Binder mutations at a helix and loop of 7,8-dihydroneopterin aldolase

A tyrosine sits near the end of a helix in 7,8-dihydroneopterin aldolase from Bacteroidota, offering both an aromatic face and a hydroxyl group. The surface around it was the target site for a 93-residue minibinder. All structures and outcomes described here were computed, and none was confirmed by experiment.

Target sequence: MHKVCVNGLEIFAFHGISEEEKKTGTTFILDIEIECNFTKAAYEDNLKYTIDYSQVCSIAEEQMKITSNVVEHVAQRIVNAIYQRFSDIKKVKIKIQKKNPPLNAKLFSVGVEIEQ

Starting binder sequence: GPWIFSGYNPELAERFAERNARPLRRLSRRALREARDGEERSVSEGDVTVSARINAEGGRAVLSARLPNPDPSDPRDLTLALVLPAEDRELLQ

This is the structural model for those sequences.
């Protein structure tokens, strides 16, 4: 089983329900795993036969610029965009963590995870 | 419906997609019926285009739709996506 990974991608964005969240913004941390078969790329040293992780980062950045009320929605948009861009995908897993959430709780982060 | 919007105004995009629900359903059935592994099939009716592709390795159907932007000052089409199990064709019912 082969995976192309983007780990710890930090993106500043404005996702949230409250006006303060949408005005102030915060940093989100994205972890993306794409199950695929890159055997041919490994043999032939050719980007054409694998998932280009720079394009995965670009997809994530593009979608994160579109402010959403809930992180679940932007996570689903990124998954869909990855499937639209690349045809040889077995599975996509994305985890998005929101730093400094406006909560009256002591915690490290809040976030969502989709595996599709 | 199950479509996910990439719109910068998601409420507008969702309402516009609802108004195009019949063409979206009809075109999705046509596109899915003829889609093959690795082969994208695009079908259009008026200004609405639906593309379908089968991702056989993952057992998924990937649908994309493009609708004209109702905002005359923004030339970008509204883009929607739907990813579902390849054997799950509820959209065709």
């Amino acid at each position: 089983m082969h995976k192309v990974c983007v780990n710890g991608l930090e993106i500043f964005a404005f996702h949230g329900i409250s006006e303060e969240e949408k005005k102030t913004g915060t940093t989100f941390i994205l972890d993306i795993e794409i199950e695929c078969n890159f055997t041919k790329a490994a043999y032939e040293d050719n980007l054409k036969y694998t998932i280009d992780y720079s394009q995965v980062c670009s997809i994530a950045e593009e979608q994160m610029k579109i402010t959403s009320n809930v992180v679940e929605h932007v996570a689903q948009r990124i998954v869909n965009a990855i499937y639209q861009r690349f045809s040889d995908i077995k599975k996509v897993k994305i985890k998005i963590q929101k730093k400094n959430p406006p909560l009256n709780a002591k915690l490290f982060s809040v976030g969502v995870e989709i595996e599709q | 419906g199950p479509w996910i919007f990439s719109g910068y105004n998601p409420e507008l995009a969702e309402r516009f997609a609802e108004r195009n629900a019949r063409p979206l359903r009809r075109l999705s059935r046509r596109a899915l019926r003829e889609a093959r592994d690795g082969e994208e099939r695009s079908v259009s009716e008026g200004d609405v285009t639906v593309s379908a592709r089968i991702n056989a390795e993952g057992g998924r159907a990937v649908l994309s739709a493009r609708l004209p932007n109702p905002d005359p000052s923004d030339p970008r089409d509204l883009t929607l996506a739907l990813v579902l199990p390849a054997e799950d064709r509820e959209l065709l019912q």

Each design was compared with its parent sequence, the best one up to that point, and its mutations were carried forward only if it scored higher. All mutations were in the binder.

The first design made G58Y in a loop. The glycine had no assignable contacts, because the starting binder could not be placed reliably on the target. Computed binding went up, and Y58 was kept. The tyrosine lay against target I89 and K90, probably supplying a broad packing surface where glycine offered no side chain.

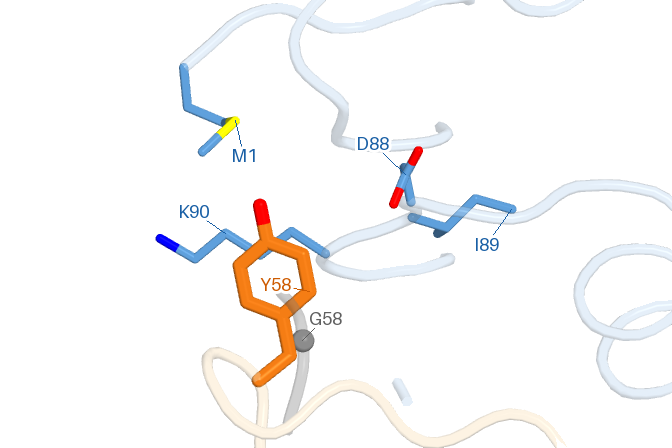
G58Y beside target M1, D88, I89 and K90, with the old residue in gray, the new one in orange and target residues in blue. Each close-up shows one of several predicted models, with close polar atoms joined by dashes; only those that persist from model to model count as bonds in the text.

N9Q lengthened a loop asparagine that only grazed target I66. The design scored below the parent sequence and had no dependable placement. So faint a contact does not explain the loss.

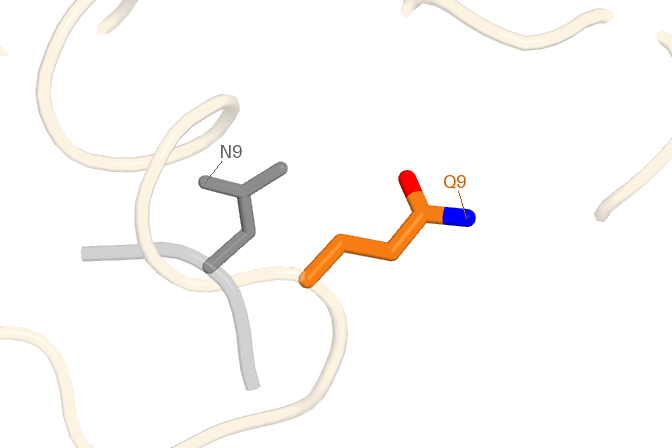
N9Q, with no target residue close enough to draw.

R53E and Y58Q came together. R53, on the second strand, had hydrogen-bonded to the backbone of target Y83, Q84 and F86 and rested on S87, while Y58 had covered target I89 and K90. The result was a large predicted loss, leaving the binder's position uncertain. Glutamate cannot donate hydrogen bonds to backbone carbonyls as arginine can, and glutamine lacks a ring, so either mutation could have been responsible.

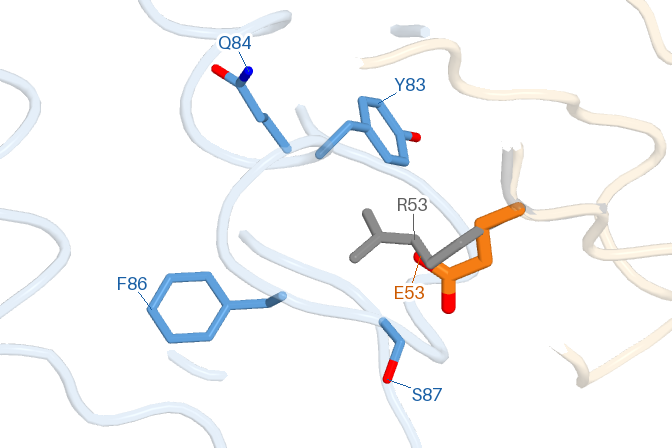
R53E laid onto the earlier design's pose, with target Y83, Q84, F86 and S87.

F5V shrank a loop residue that brushed target R77. It was predicted to be tolerated but was not kept. Valine made light contact with target Q63 and R77, suggesting that the ring contributed little at this stage.

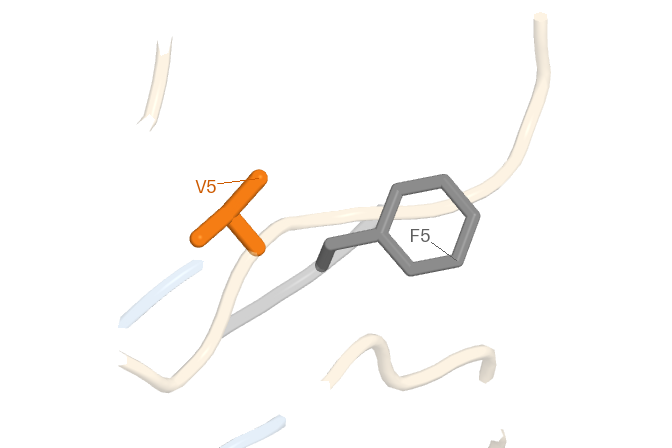
F5V, with no target residue within drawing distance.

R60K altered the third strand, where arginine had leaned on target Y83 and hydrogen-bonded to it and to the backbone of I89 and K90. This design scored above the parent sequence and replaced it. Lysine retained the bonds to target Y83 and K90 and reached the backbone of Q116 instead of I89, while binder Y58 gained packing against target D88. The compact amine may have fitted these acceptors better than arginine's wide, flat tip.

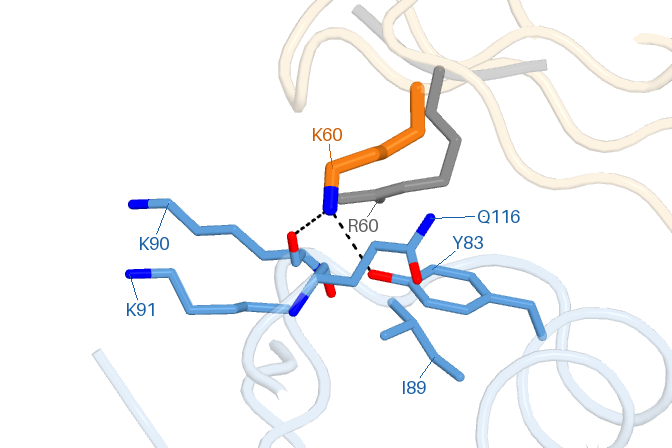
R60K among target Y83, I89, K90, K91 and Q116.

I4V was paired with Y58L. Loop residue I4 had rested on target Q76, R77 and N80, and Y58 on target D88, I89 and K90. Computed binding went down, and no reliable complex emerged. Both mutations trimmed packing surface, a plausible cause, but their effects could not be separated.

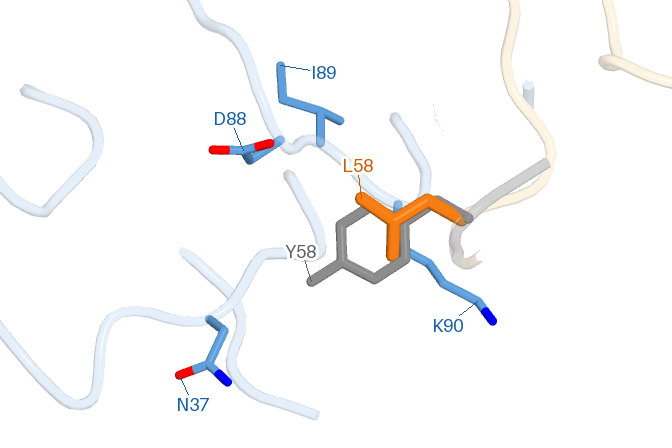
Y58L near target N37, D88, I89 and K90.

R53F replaced the arginine that now bonded to the backbone of target Y83 and lay against S87. The mutation was predicted to be damaging. Phenylalanine preserved the S87 contact but not the hydrogen bond. The end of a helix exposes carbonyl oxygens, which probably favored a positively charged donor over bulk alone.

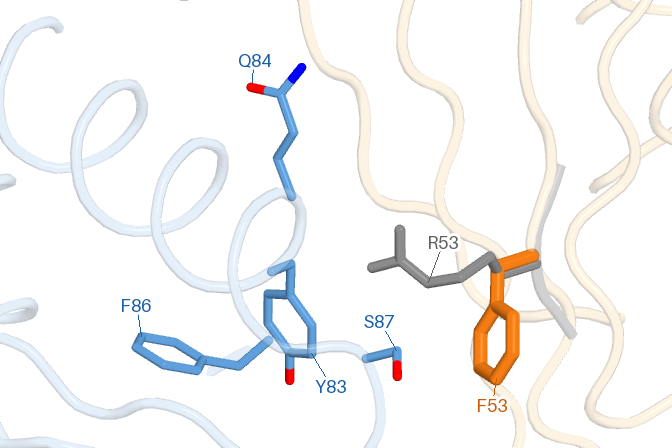
R53F beside target Y83, Q84, F86 and S87.

Y58V put a small branched side chain in place of the ring covering target D88, I89 and K90. It scored below the parent sequence, and the binder's placement became unreliable. This single mutation supported the idea that the target loop needed the reach or flat face of tyrosine.

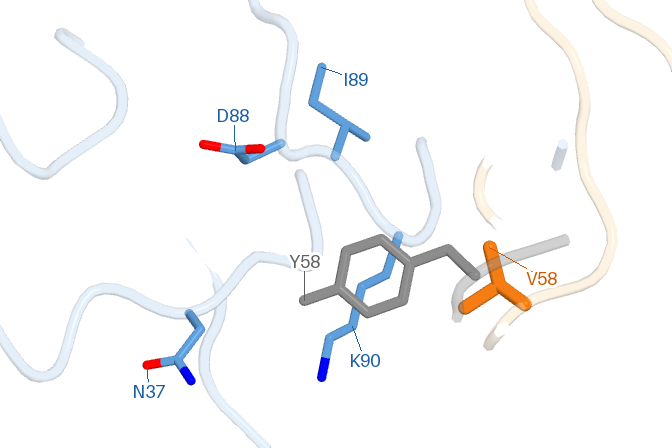
Y58V with target N37, D88, I89 and K90.

S6T added a methyl group to a loop serine that had hydrogen-bonded to target Q84 and, through its own backbone, to target Q63. Computed binding rose sharply, and T6 was carried forward. Threonine held those bonds and also nestled against target N80, A81 and Q84. The methyl likely filled a small gap on the helix without sacrificing the hydroxyl.

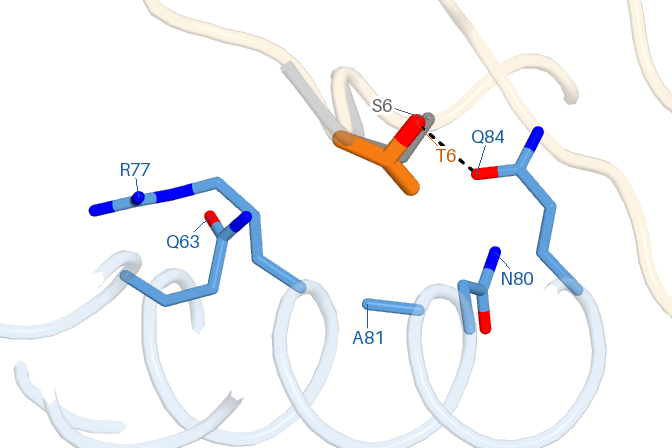
S6T among target Q63, R77, N80, A81 and Q84.

T79R changed a fourth-strand residue with no lasting target contact. Predicted binding was essentially unchanged, so threonine stayed. Arginine found no steady partner either, and binder T6 lost its packing on target Q84 at no evident cost.

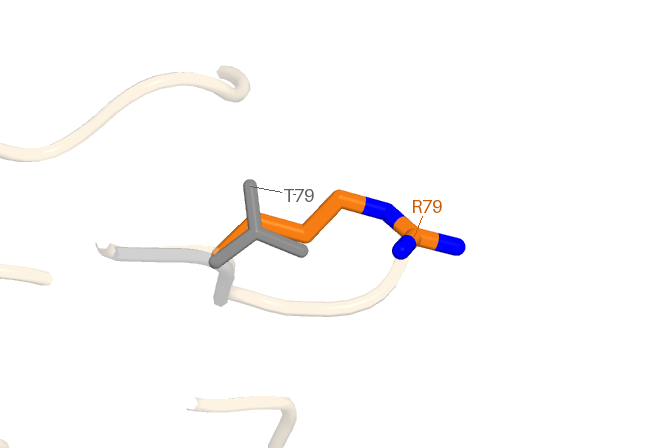
T79R, with no target residue near enough to show.

A56E and L82I were introduced together. Loop residue A56 had no persistent target contact, and L82, on the fourth strand, skimmed target N80. The pair gave a predicted gain, and both entered the parent sequence. E56 remained free of the target, and I82 still only skimmed N80. Elsewhere, the backbone of binder G7 gained a hydrogen bond to target Q63, while binder A81 stopped packing against target N80. A subtle shift in seating may have helped, but neither mutation could be credited alone.

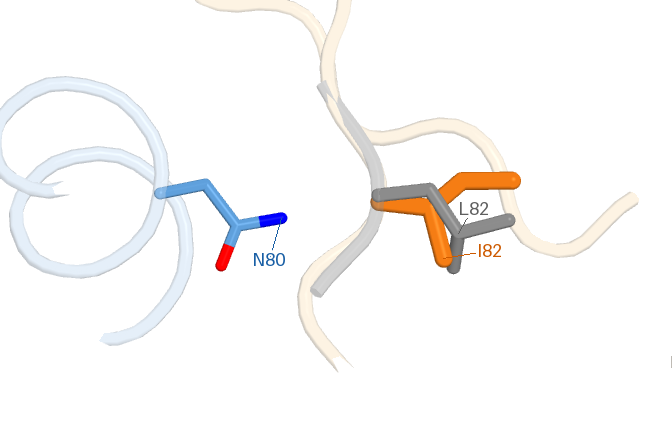
L82I next to target N80.

Y8F accompanied S64N. Loop residue Y8 had lightly touched target I66, and S64, on the third strand, had packed against and hydrogen-bonded to target Q84. Together they produced a predicted loss. The new residues kept those contacts, but hydrogen bonds disappeared from binder G7 to target Q63, binder R53 to the target Q84 backbone, and binder K60 to target Y83. Either mutation might have nudged the wider interface out of alignment.

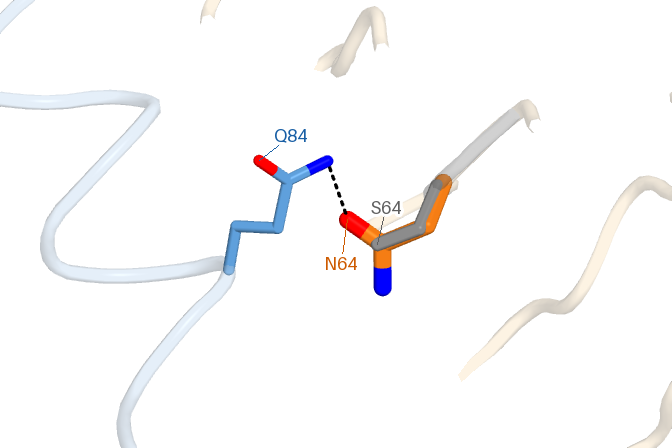
S64N next to target Q84.

T6D placed a carboxylate where threonine had bonded to target Q63 and Q84 and fitted against N80, A81 and Q84. The design scored far below the parent sequence. Aspartate merely grazed target Q63, A81 and Q84. Binder F5 also lost its packing on target I66, and binder R53 its bonds to the backbone of target Q84 and F86. A snug site that accepted serine and preferred threonine was probably a costly place to strip water from a charge.

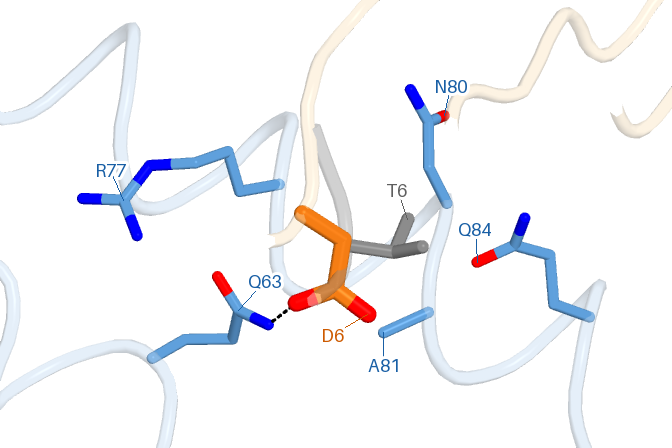
T6D among target Q63, R77, N80, A81 and Q84.

G7Q gave a side chain to the loop glycine whose backbone bonded to target Q63. Computed binding fell steeply. The bond vanished, glutamine only brushed target Q63 and I66, and binder F5 no longer rested on I66. The loop may have needed glycine's small size or unusual backbone angles to approach closely.

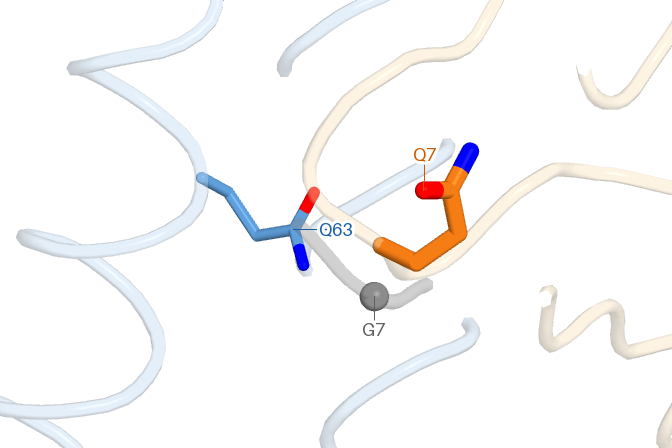
G7Q beside target Q63.

I4M exchanged the isoleucine lying on target Q76, R77 and N80 for a longer, flexible residue. It scored about level with the parent sequence and was not retained. Methionine kept those contacts and reached target H73, but the cost of ordering its side chain may have offset the added packing.

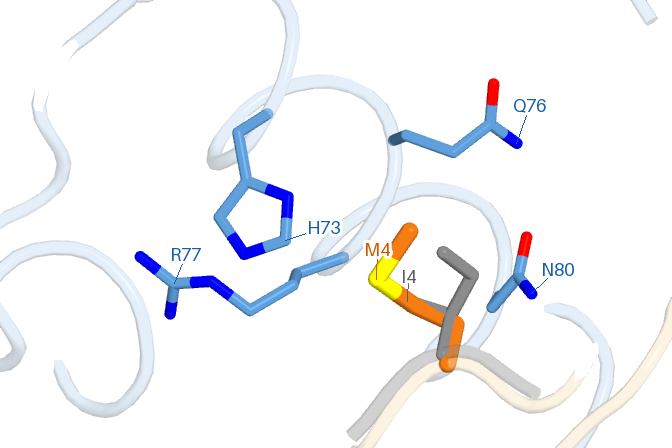
I4M along target H73, Q76, R77 and N80.

K60A shortened the lysine that bonded to target Y83 and the backbone of K90 and Q116. It was predicted to be severely damaging. Alanine made no sustained target contact, suggesting that this position needed the long reach and hydrogen-bond donors shared by lysine and arginine.

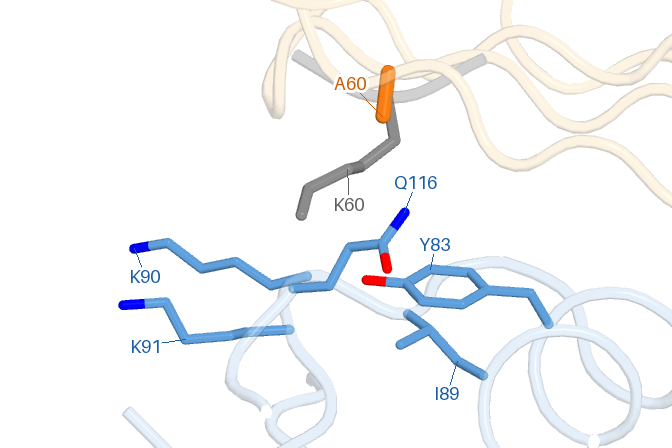
K60A with target Y83, I89, K90, K91 and Q116.

S64I removed the hydroxyl from the serine that touched and hydrogen-bonded to target Q84. Computed binding held roughly steady, and serine stayed. Isoleucine packed against Q84 without the bond, while binder T6 and A81 lost their packing on that residue and binder L80 lost its backbone bond to it. The larger nonpolar surface perhaps compensated.

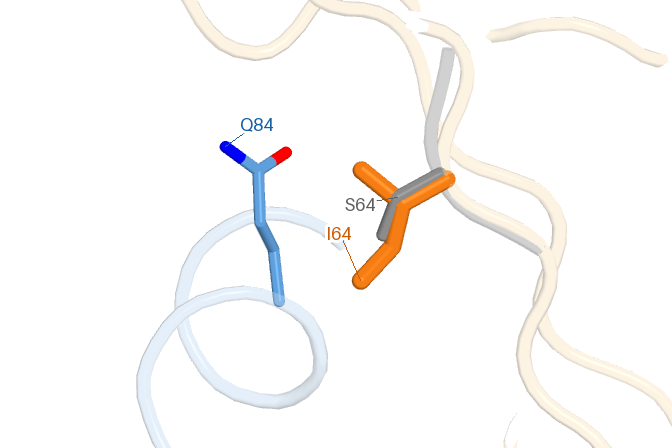
S64I beside target Q84.

P10A was combined with V62Y. P10, in the first helix, had sat against target I66, and V62, on the third strand, against target Y83. A large predicted loss followed. Both contacts survived, and Y62 added a hydrogen bond to the target I89 backbone. However, bonds were lost from binder G7 to target Q63, binder R53 to the target Q84 backbone, and binder N55 to target D88. Crowding by tyrosine, loss of proline's rigidity, or both could have been the cause.

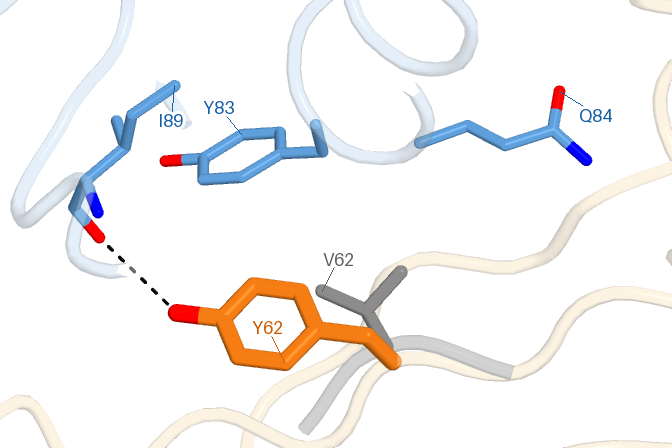
V62Y near target Y83, Q84 and I89.

The best design overall was the one that added A56E and L82I to G58Y, R60K and S6T. It scored far above the starting binder and had a confidently predicted interface.

Final binder sequence: GPWIFTGYNPELAERFAERNARPLRRLSRRALREARDGEERSVSEGDVTVSARINEEYGKAVLSARLPNPDPSDPRDLTLAIVLPAEDRELLQ

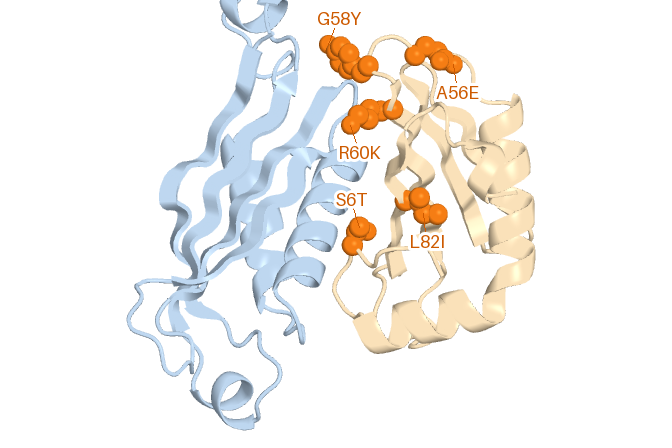
The whole final complex, with the target in pale blue, the binder in pale orange and side chains that differ from the start as orange spheres.

Along the target's helices, the predictions favored a close-fitting binder loop: isoleucine or methionine at position 4, a small, neutral threonine at 6 against target N80, A81 and Q84, and glycine at 7 beside target Q63. Around target Y83, they favored long, positively charged donors that reached exposed backbone, with arginine at binder position 53 and lysine at 60, together with tyrosine at 58 over target D88 to K90. Binder L80, A81 and V83 added backbone hydrogen bonds to target Q84, N80 and Q116, respectively, though these positions were never varied.

Binder positions 5, 64 and 79 each tolerated a very different side chain. The predictions disfavored aspartate at 6, glutamine at 7 or 9, removal of the donors at 53 or 60, and a small aliphatic residue at 58. Above all, they favored new contacts that left the surrounding hydrogen-bond network largely intact.